The binder covers a patch of an archaeal diacetylchitobiose deacetylase where a largely hydrophobic helical face lies beside loops bearing charged side chains.

Target sequence: MNILAIGAHPDDVELGCGGTISKHLLIGDVVYVLILTNGEKGNHDLNKQECFNSLEKLGINRSNVLFGNFSDGFVVSDQKLIDFMEKKINELNIERVYCHYPYDRHQDHRNSSTAASSAARKIPTLLLYQGPSTSVDFEPHYFIDISPEMLSKKINALSCYESQTKKNIINLEWVRSLAVINGMRVYTKYAEAFALNHMVEGGGKNV

Starting binder: SAASLDAILAGMSDDTRELFKAAVKVYAARYNDILREADDADPEDVERELAKLKRRMARDFKRFFGVTLDDDLFRAIFRSQ

Co-folded model of the target and the binder:
């Protein structure tokens, strides 16, 4: 299965679905990661290097990491962004997209979610992950169980963002606790939780 | 109250207590985010978000721990965070 995980900023994809990505790679799926921005202004090369190091910890080859080069804080859900996402979805034969839940305190997350919903309208599955700024309204009903090893890879990946973890902007204790709670909801040790935009049972490619 | 919280924790197995603590950490992070943003937000929006948080937390605590989350227990949990 060809998978695309979309994040507005470096770390978003790891926070939202890092354990799930590790699981997909273990079962032989091909995973691409699209990051729309390069992070904070003034140090894009360091941000990209940390991002490549992080995704490598999940098992993502650098050639499968894509940057949109949109400006942090200025992601707009317009035709340019939708066409950019749709082109990547088509070129990579994507069957499943992971992106931000649409109700989020960060405008880039909201706009990324809206654009992804339009760009992924013709593919079988779009799943919506949560992060630290996701609305309290997030009510997931789709859970992917993850092993202790998959959670460890997620934590190790997020630890590559050194300044973010030292400043507690990335809260690793919250990440671990969230996986525990999601697992509890479905009687497994750890899980990641998703809302559904849509999912076609039976693969959906043949209409 | 704190005494009620201590009694609830004392009645749990070690495994259940660890799950309870993880649940508190998840909800405490969101609670603190709502309060951090309160000065720049509409007071009605803040109250609505806190009410949603309390309801979701109460549902989880009842379902997974058999604990009824009243206002005193809610405040006791977040005073300790």
């Amino acid at each position: 299965m060809n998978i695309l995980a979309i994040g507005a900023h470096p770390d978003d994809v790891e926070l939202g679905c890092g354990g799930t990505i590790s699981k997909h790679l273990l079962i032989g799926d091909v995973v691409y990661v699209l990051i729309l921005t390069n992070g904070e202004k003034g140090n894009h090369d360091l941000n990209k290097q940390e991002c490549f190091n992080s995704l490598e910890k999940l098992g993502i080859n650098r050639s499968n990491v894509l940057f949109g080069n949109f400006s942090d804080g200025f992601v707009v859900s317009d035709q340019k962004l939708i066409d950019f996402m749709e082109k990547k979805i088509n070129e990579l034969n994507i069957e499943r997209v992971y992106c931000h839940y649409p109700y989020d305190r960060h405008q880039d997350h909201r706009n990324s979610s809206t654009a992804a919903s339009s760009a992924a309208r013709k593919i079988p599955t779009l799943l919506l992950y949560q992060g630290p700024s996701t609305s309290v309204d997030f009510e997931p009903h789709y859970f992917i169980d993850i092993s202790p090893e998959m959670l460890s890879k997620k934590i190790n990946a997020l630890s590559c963002y050194e300044s973010q973890t030292k400043k507690n902007i990335i809260n690793l204790e919250w990440v671990r606790s969230l996986a525990v709670i999601n697992g509890m909801r479905v009687y497994t040790k750890y899980a990641e939780a998703f809302a559904l935009n849509h999912m076609v049972e039976g693969g959906g490619k043949n209409v | 109250s704190a005494a009620s919280l201590d009694a609830i924790l004392a009645g749990m197995s070690d495994d259940t207590r660890e799950l309870f603590k993880a649940a508190v950490k998840v909800y405490a992070a969101r609670y603190n985010d709502i309060l951090r943003e309160a000065d720049d937000a509409d007071p009605e929006d803040v109250e609505r978000e806190l009410a949603k948080l309390k309801r979701r937390m109460a549902r989880d605590f009842k379902r997974f721990f058999g604990v009824t989350l009243d206002d005193d227990l809610f405040r006791a949990i977040f005073r300790s965070q």

The binder has 81 residues, and every residue numbered above 100 belongs to the target. All structures and binding effects here are computed, not measured.

Would you expect Lys52→Tyr/Leu53→Met/Arg56→Leu to destabilise the complex? Lys52 forms a salt bridge with Asp137, and Leu53 grazes Val136. Arg56 pairs with Glu139 and hydrogen-bonds to the backbone from Val136 to Phe138.

Result: Yes, it is likely destabilised. Tyr52 hydrogen-bonds to Glu139, but Met53 and Leu56 make little contact. Losing two salt bridges may contribute, though no swap is isolated. The starting design stays.

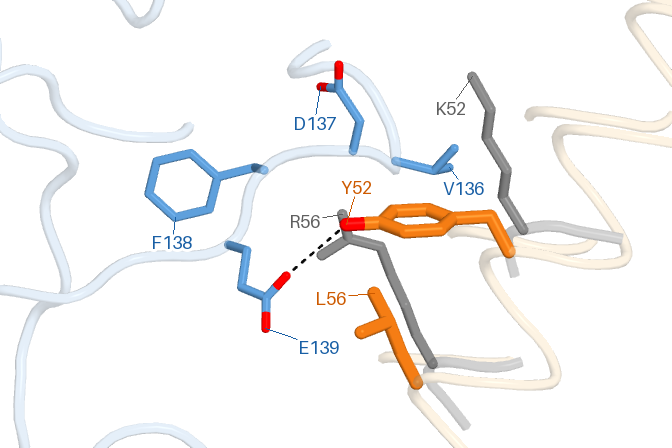
Arg56→Leu and Lys52→Tyr near Val136, Asp137 and Glu139, with old side chains gray, new ones orange and target residues blue. Each close-up shows one of several predicted models, with close polar atoms joined by dashes; the text goes by what most predictions agree on, which may be fewer bonds.

Could Val26→Phe/Lys52→His cost the binder some grip? Val26 rests on Ser177 and Leu178, while Lys52 meets Val136 and Asp137.

Result: Yes, the predicted grip loosens. Phe26 reaches Ile181, but both it and Ala22 lose Ser177, and His52 forms no salt bridge. The ring may be too bulky here, and the mutant is dropped.

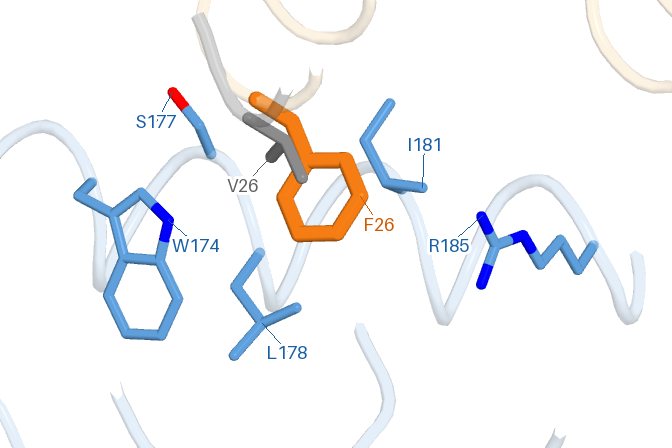
Val26→Phe beside Ser177, Leu178 and Ile181.

Suppose Leu19→Lys/Ala22→Asp were introduced: what would happen to binding? Leu19 lies against Met184, and Ala22 against Ser177 and Val180.

Result: It would likely improve, and this becomes the best design so far. Lys19 keeps the Met184 contact, probably through its hydrocarbon stem. Asp22 retains both neighbours and adds a hydrogen bond to Ser177, which may contribute.

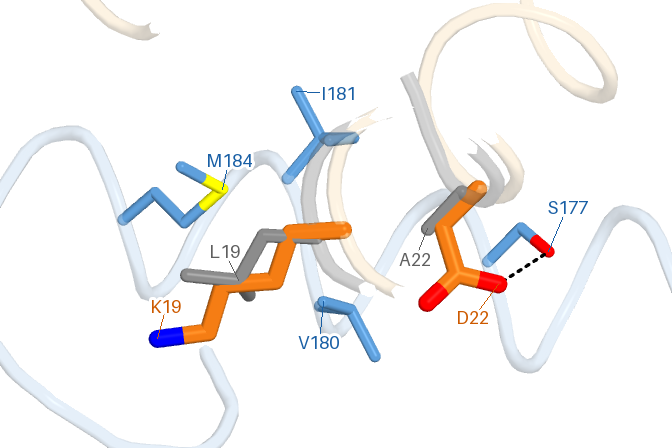
Ala22→Asp and Leu19→Lys facing Ser177, Val180 and Met184.

Is the Asp22→Gln/Val26→Leu mutant a stronger binder? Both old residues touch Ser177, with Asp22 also on Val180 and Val26 on Leu178.

Result: No, it is predicted to be far weaker and is discarded. Gln22 still hydrogen-bonds to Ser177, and Leu26 reaches Trp174 and Ile181, but Asp33 loses its salt bridge to Arg105. Two larger side chains may shift how the binder's helix sits.

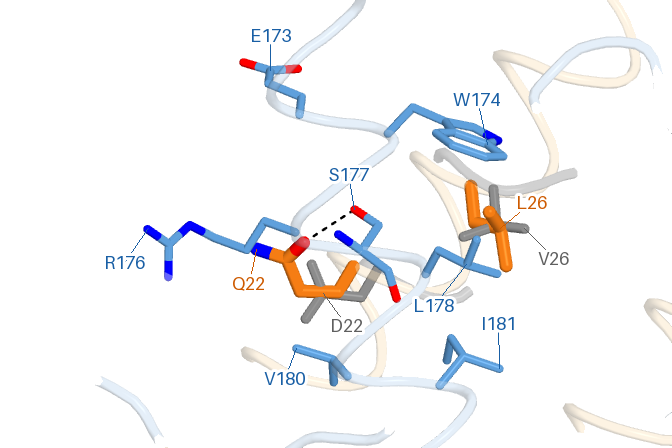
Asp22→Gln and Val26→Leu around Trp174, Ser177, Leu178 and Ile181.

Would Asp22→Ala/Ala29→Met help or hurt the interaction? Asp22 hydrogen-bonds to Ser177, and Ala29 sits on Trp174.

Result: Neither, really, in the prediction, so the swaps are not kept. Ala22 gives up the hydrogen bond, while Met29 adds contact with Pro132. The effects may cancel, or both may be small.

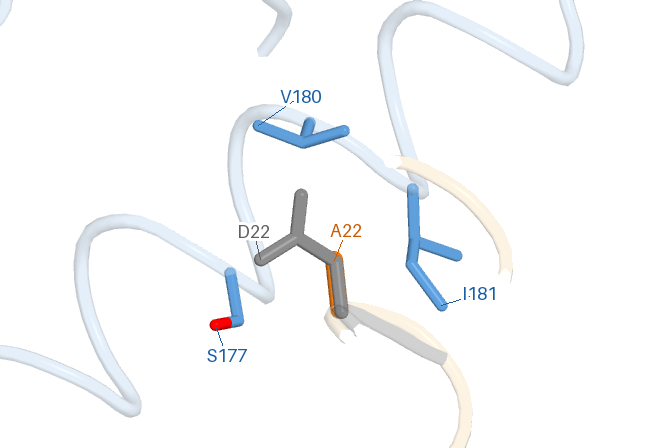
Asp22→Ala near Ser177 and Val180.

Would you expect Lys25→Val/Arg56→Ala to help the binder engage the target? Lys25 pairs with Glu173, and Arg56 hydrogen-bonds to the backbone of Val136 and Phe138.

Result: Yes, it should help, and both swaps are carried forward. Val25 nestles against Glu173 and Ser177, while Ala56 only brushes Val136. Compact packing may be worth more than polar bonds from long, flexible side chains that must compete with water.

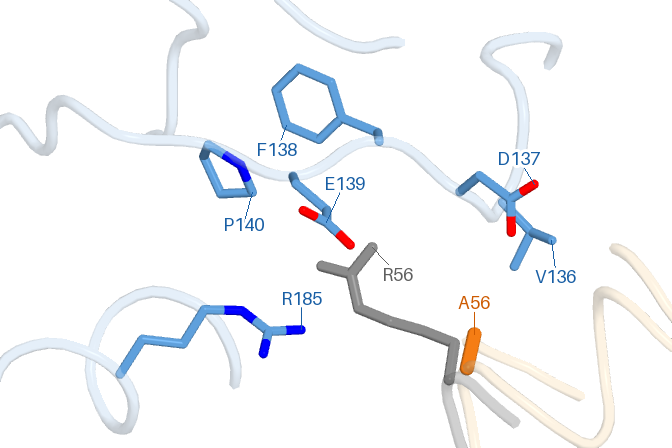
Arg56→Ala beside Val136, Asp137 and Phe138.

Would you expect Lys19→Leu/Arg30→Gln to destabilise the complex? Lys19 touches Met184, and Arg30 lies against the similarly charged Arg105.

Result: Yes, stability likely falls, and the mutant is set aside. Leu19 keeps Met184 and Gln30 meets Val136, while Arg63 loses a hydrogen bond to the Arg185 backbone. Removing a repulsion would normally help, so the contacts leave this loss largely unexplained.

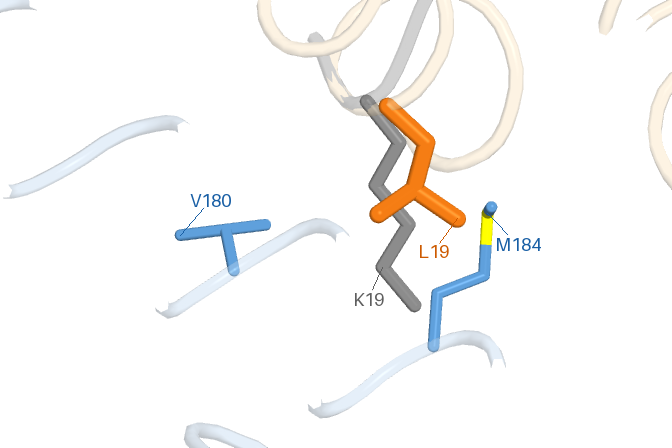
Lys19→Leu next to Val180 and Met184.

Could Leu53→Val/Arg55→Glu cost some grip? Leu53 just reaches Val136, and Arg55 has no lasting target contact.

Result: No, the modelled grip stays about as before, and neither swap is adopted. Val53 settles on Val136, Glu55 stays clear of the target, and Arg59 loses its salt bridge with Glu139. A small gain may offset a small loss.

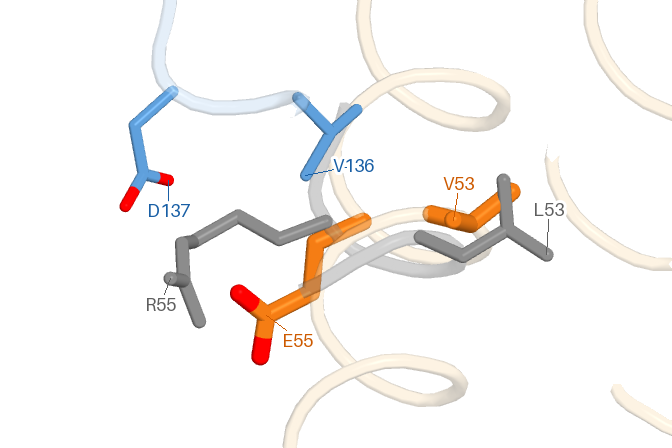
Leu53→Val and Arg55→Glu near Val136 and Asp137.

Suppose Val26→Phe/Ala29→Val/Phe64→Ser were introduced: how would binding respond? Val26 touches Ser177 and Leu178, Ala29 touches Trp174, and Phe64 covers Met184 and Arg185.

Result: It would probably weaken sharply, so the best design so far stands. Phe26 spreads onto Trp174 and Ile181 and Val29 keeps Trp174, but Ser64 scarcely reaches Met184, and Asp22 loses its Ser177 hydrogen bond. Crowding at one spot and lost hydrophobic cover at another could both matter.

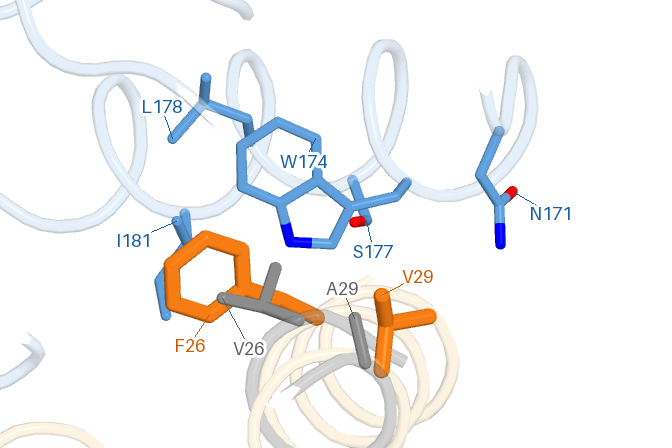
Val26→Phe and Ala29→Val against Trp174, Ser177, Leu178 and Ile181.

Is the Lys19→Arg/Asp60→Asn/Arg63→Lys mutant a stronger binder? Lys19 rests on Met184, Asp60 pairs with Arg185, and Arg63 hydrogen-bonds to the Arg185 backbone.

Result: No, it is computed to be weaker and is not retained. Arg19 keeps Met184, but Asn60 and Lys63 lose steady contact. Neutral asparagine cannot form a salt bridge, so a looser hold on Arg185 is a plausible cause.

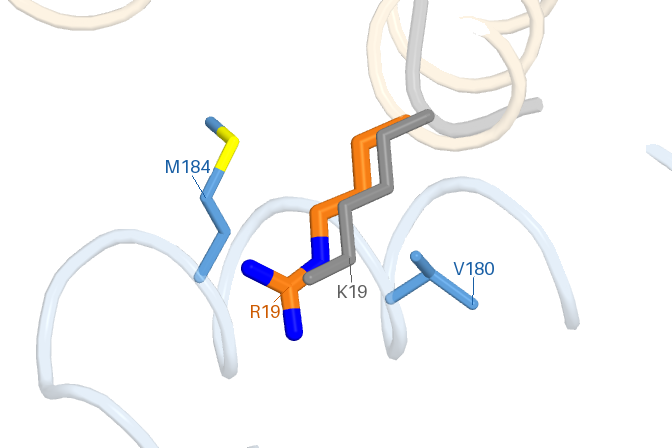
Lys19→Arg alongside Val180 and Met184.

Would Arg30→Met/Glu37→Asp/Phe74→Thr help or hurt? Arg30 sits against Arg105, while Glu37 and Phe74 make no consistent target contact.

Result: Help, according to the prediction, making this the best design so far. Met30 skims Val136 and Trp174, Asp37 forms a salt bridge with Arg105, and Thr74 stays off the target. Glu49 and Leu53 also close in on Val136. Replacing repulsion with attraction at Arg105 probably contributes.

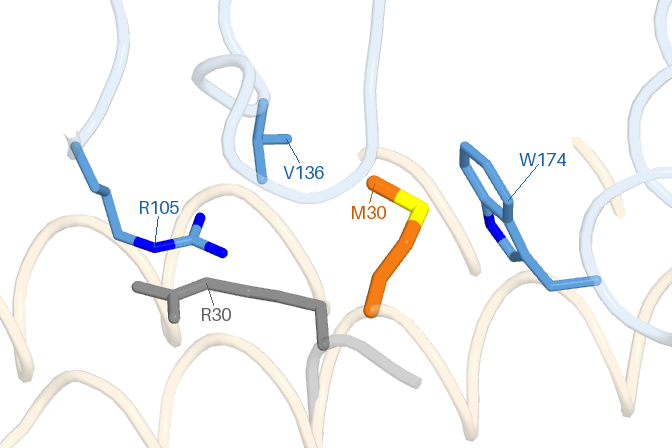
Arg30→Met among Arg105, Val136 and Trp174.

Would you expect Asp22→Leu/Leu53→Lys/Phe64→Glu to help engagement? Asp22 hydrogen-bonds to Ser177, Leu53 touches Val136, and Phe64 lies over Met184 and Arg185.

Result: No, it should hinder engagement severely, and the mutant is abandoned. No reliable bound arrangement emerges, so new contacts cannot be described. Putting charges at two hydrophobic contacts is one possible cause, and extra bulk at position 22 is another.

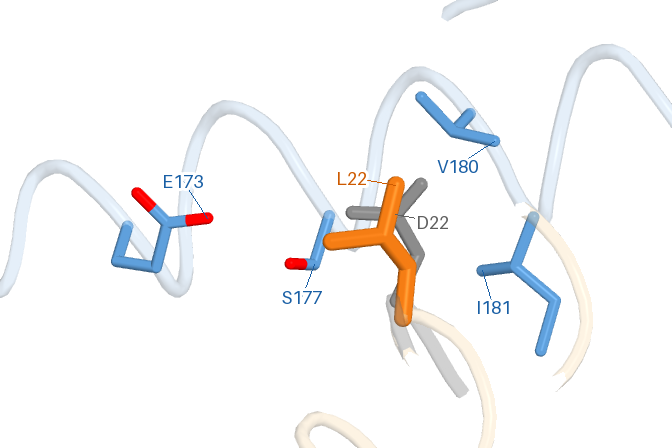
Asp22→Leu near Ser177, Val180 and Ile181.

Would you expect Glu49→Ser/Ala56→Ser to destabilise the complex? Glu49 hydrogen-bonds to Ser135 and the Val136 backbone, and Ala56 lightly touches Val136.

Result: Yes, it is likely destabilised, and both swaps are dropped. Ser49 only grazes Val136, and Ser56 has no steady contact. Serine seems too short to reproduce the bonds that Glu49 makes with this loop.

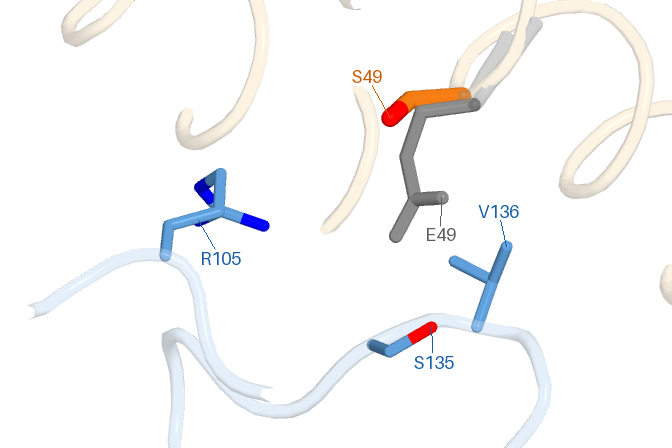
Glu49→Ser near Arg105, Ser135 and Val136.

Could Lys52→Ala/Leu53→Val/Phe64→Tyr cost some grip? Lys52 touches Val136 and pairs with Asp137, Leu53 meets Val136, and Phe64 covers Met184 and Arg185.

Result: Yes, the predicted grip loosens, so the mutant is left behind. Tyr64 keeps both partners, but Ala52 and Val53 hardly reach Val136, and Glu49 loses it too. Shorter side chains probably leave the loop poorly covered, though the tyrosine may share the blame.

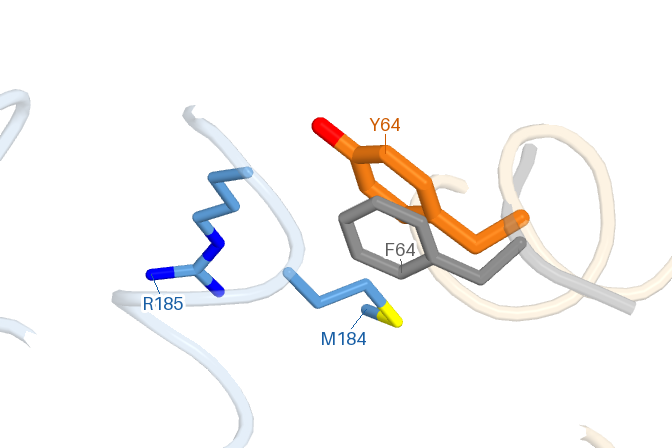
Phe64→Tyr against Met184 and Arg185.

Suppose Asp33→Val/Lys52→Leu were introduced: what would binding do? Asp33 brushes Arg105 and Pro132, and Lys52 lies on Val136 while pairing with Asp137.

Result: It would probably change little, and the swaps are not kept. Val33 remains marginal. Leu52 touches both loop residues without a salt bridge, and Glu49 gains one with Arg105. Packing may matter more than charge at position 52.

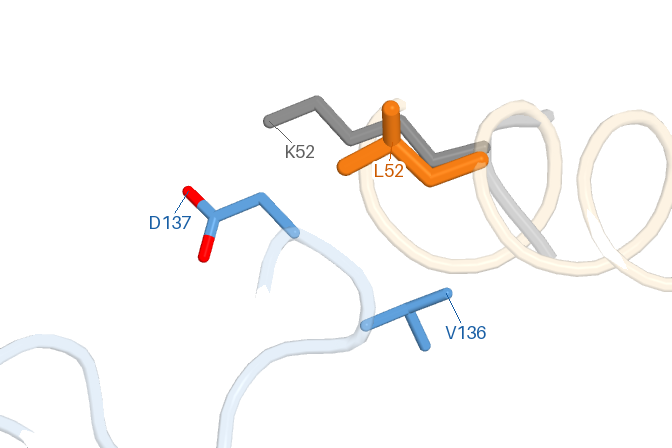
Lys52→Leu beside Val136 and Asp137.

Is the Lys19→Arg/Glu49→Trp/Phe64→Tyr mutant a stronger binder? Lys19 touches Met184, Glu49 bonds to Ser135 and Val136, and Phe64 meets Met184 and Arg185.

Result: No, it is expected to be weaker and is discarded. Arg19 and Tyr64 preserve the old contacts, but Trp49 leaves the loop for Arg105, against which Asp37 no longer packs. The lost loop hydrogen bonds again offer a likely explanation.

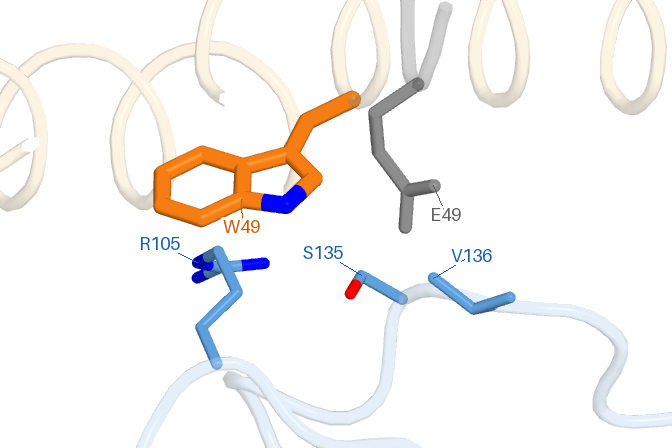
Glu49→Trp near Arg105, Ser135 and Val136.

Would Asp33→Ser/Lys52→Arg help or hurt? Asp33 lies at the edge of Arg105 and Pro132, and Lys52 contacts Val136 and Asp137.

Result: Neither, in the model, so the best design so far is unchanged. Ser33 hydrogen-bonds to Arg105 and the Pro132 backbone, while Arg52 keeps Val136 but loses Asp137. The gains and losses may balance.

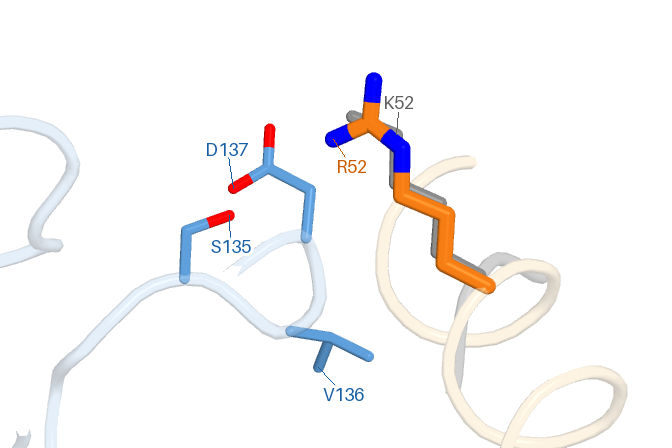
Lys52→Arg beside Ser135, Val136 and Asp137.

The best design overall carries Leu19→Lys/Ala22→Asp/Lys25→Val/Arg30→Met/Glu37→Asp/Arg56→Ala/Phe74→Thr. It has a confidently modelled interface and is predicted to bind far better than the starting design.

Final binder: SAASLDAILAGMSDDTREKFKDAVVVYAAMYNDILRDADDADPEDVERELAKLKRAMARDFKRFFGVTLDDDLTRAIFRSQ

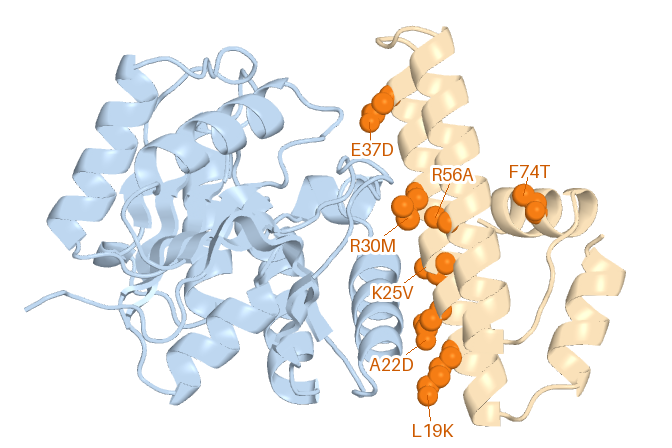
The final complex, with the target pale blue, the binder pale orange and side chains that differ from the start as orange spheres.

Along the target helix from Glu173 to Ile181, the predictions favor compact binder side chains: Asp22, Ala23, Val25, Val26 and Ala29. Around Met184 and Arg185, they favor Lys19, the hydrophobic rings of Phe64 and Phe65, and the negative charge of Asp60. Arg105 appears to suit an acidic partner such as Asp37, with an uncharged Met30 nearby. The loop from Ser135 to Asp137 is best served by hydrogen bonds from Glu49 and packing from Leu53 and a sizeable residue at 52. Position 33 tolerates variety, and position 56 can be small.

The predictions argue against enlarging Val26, going beyond aspartate's size at position 22, or replacing Glu49, Asp60 or Phe64. Every mutant was a combination of swaps, so these preferences are inferences from patterns, with no position tested alone.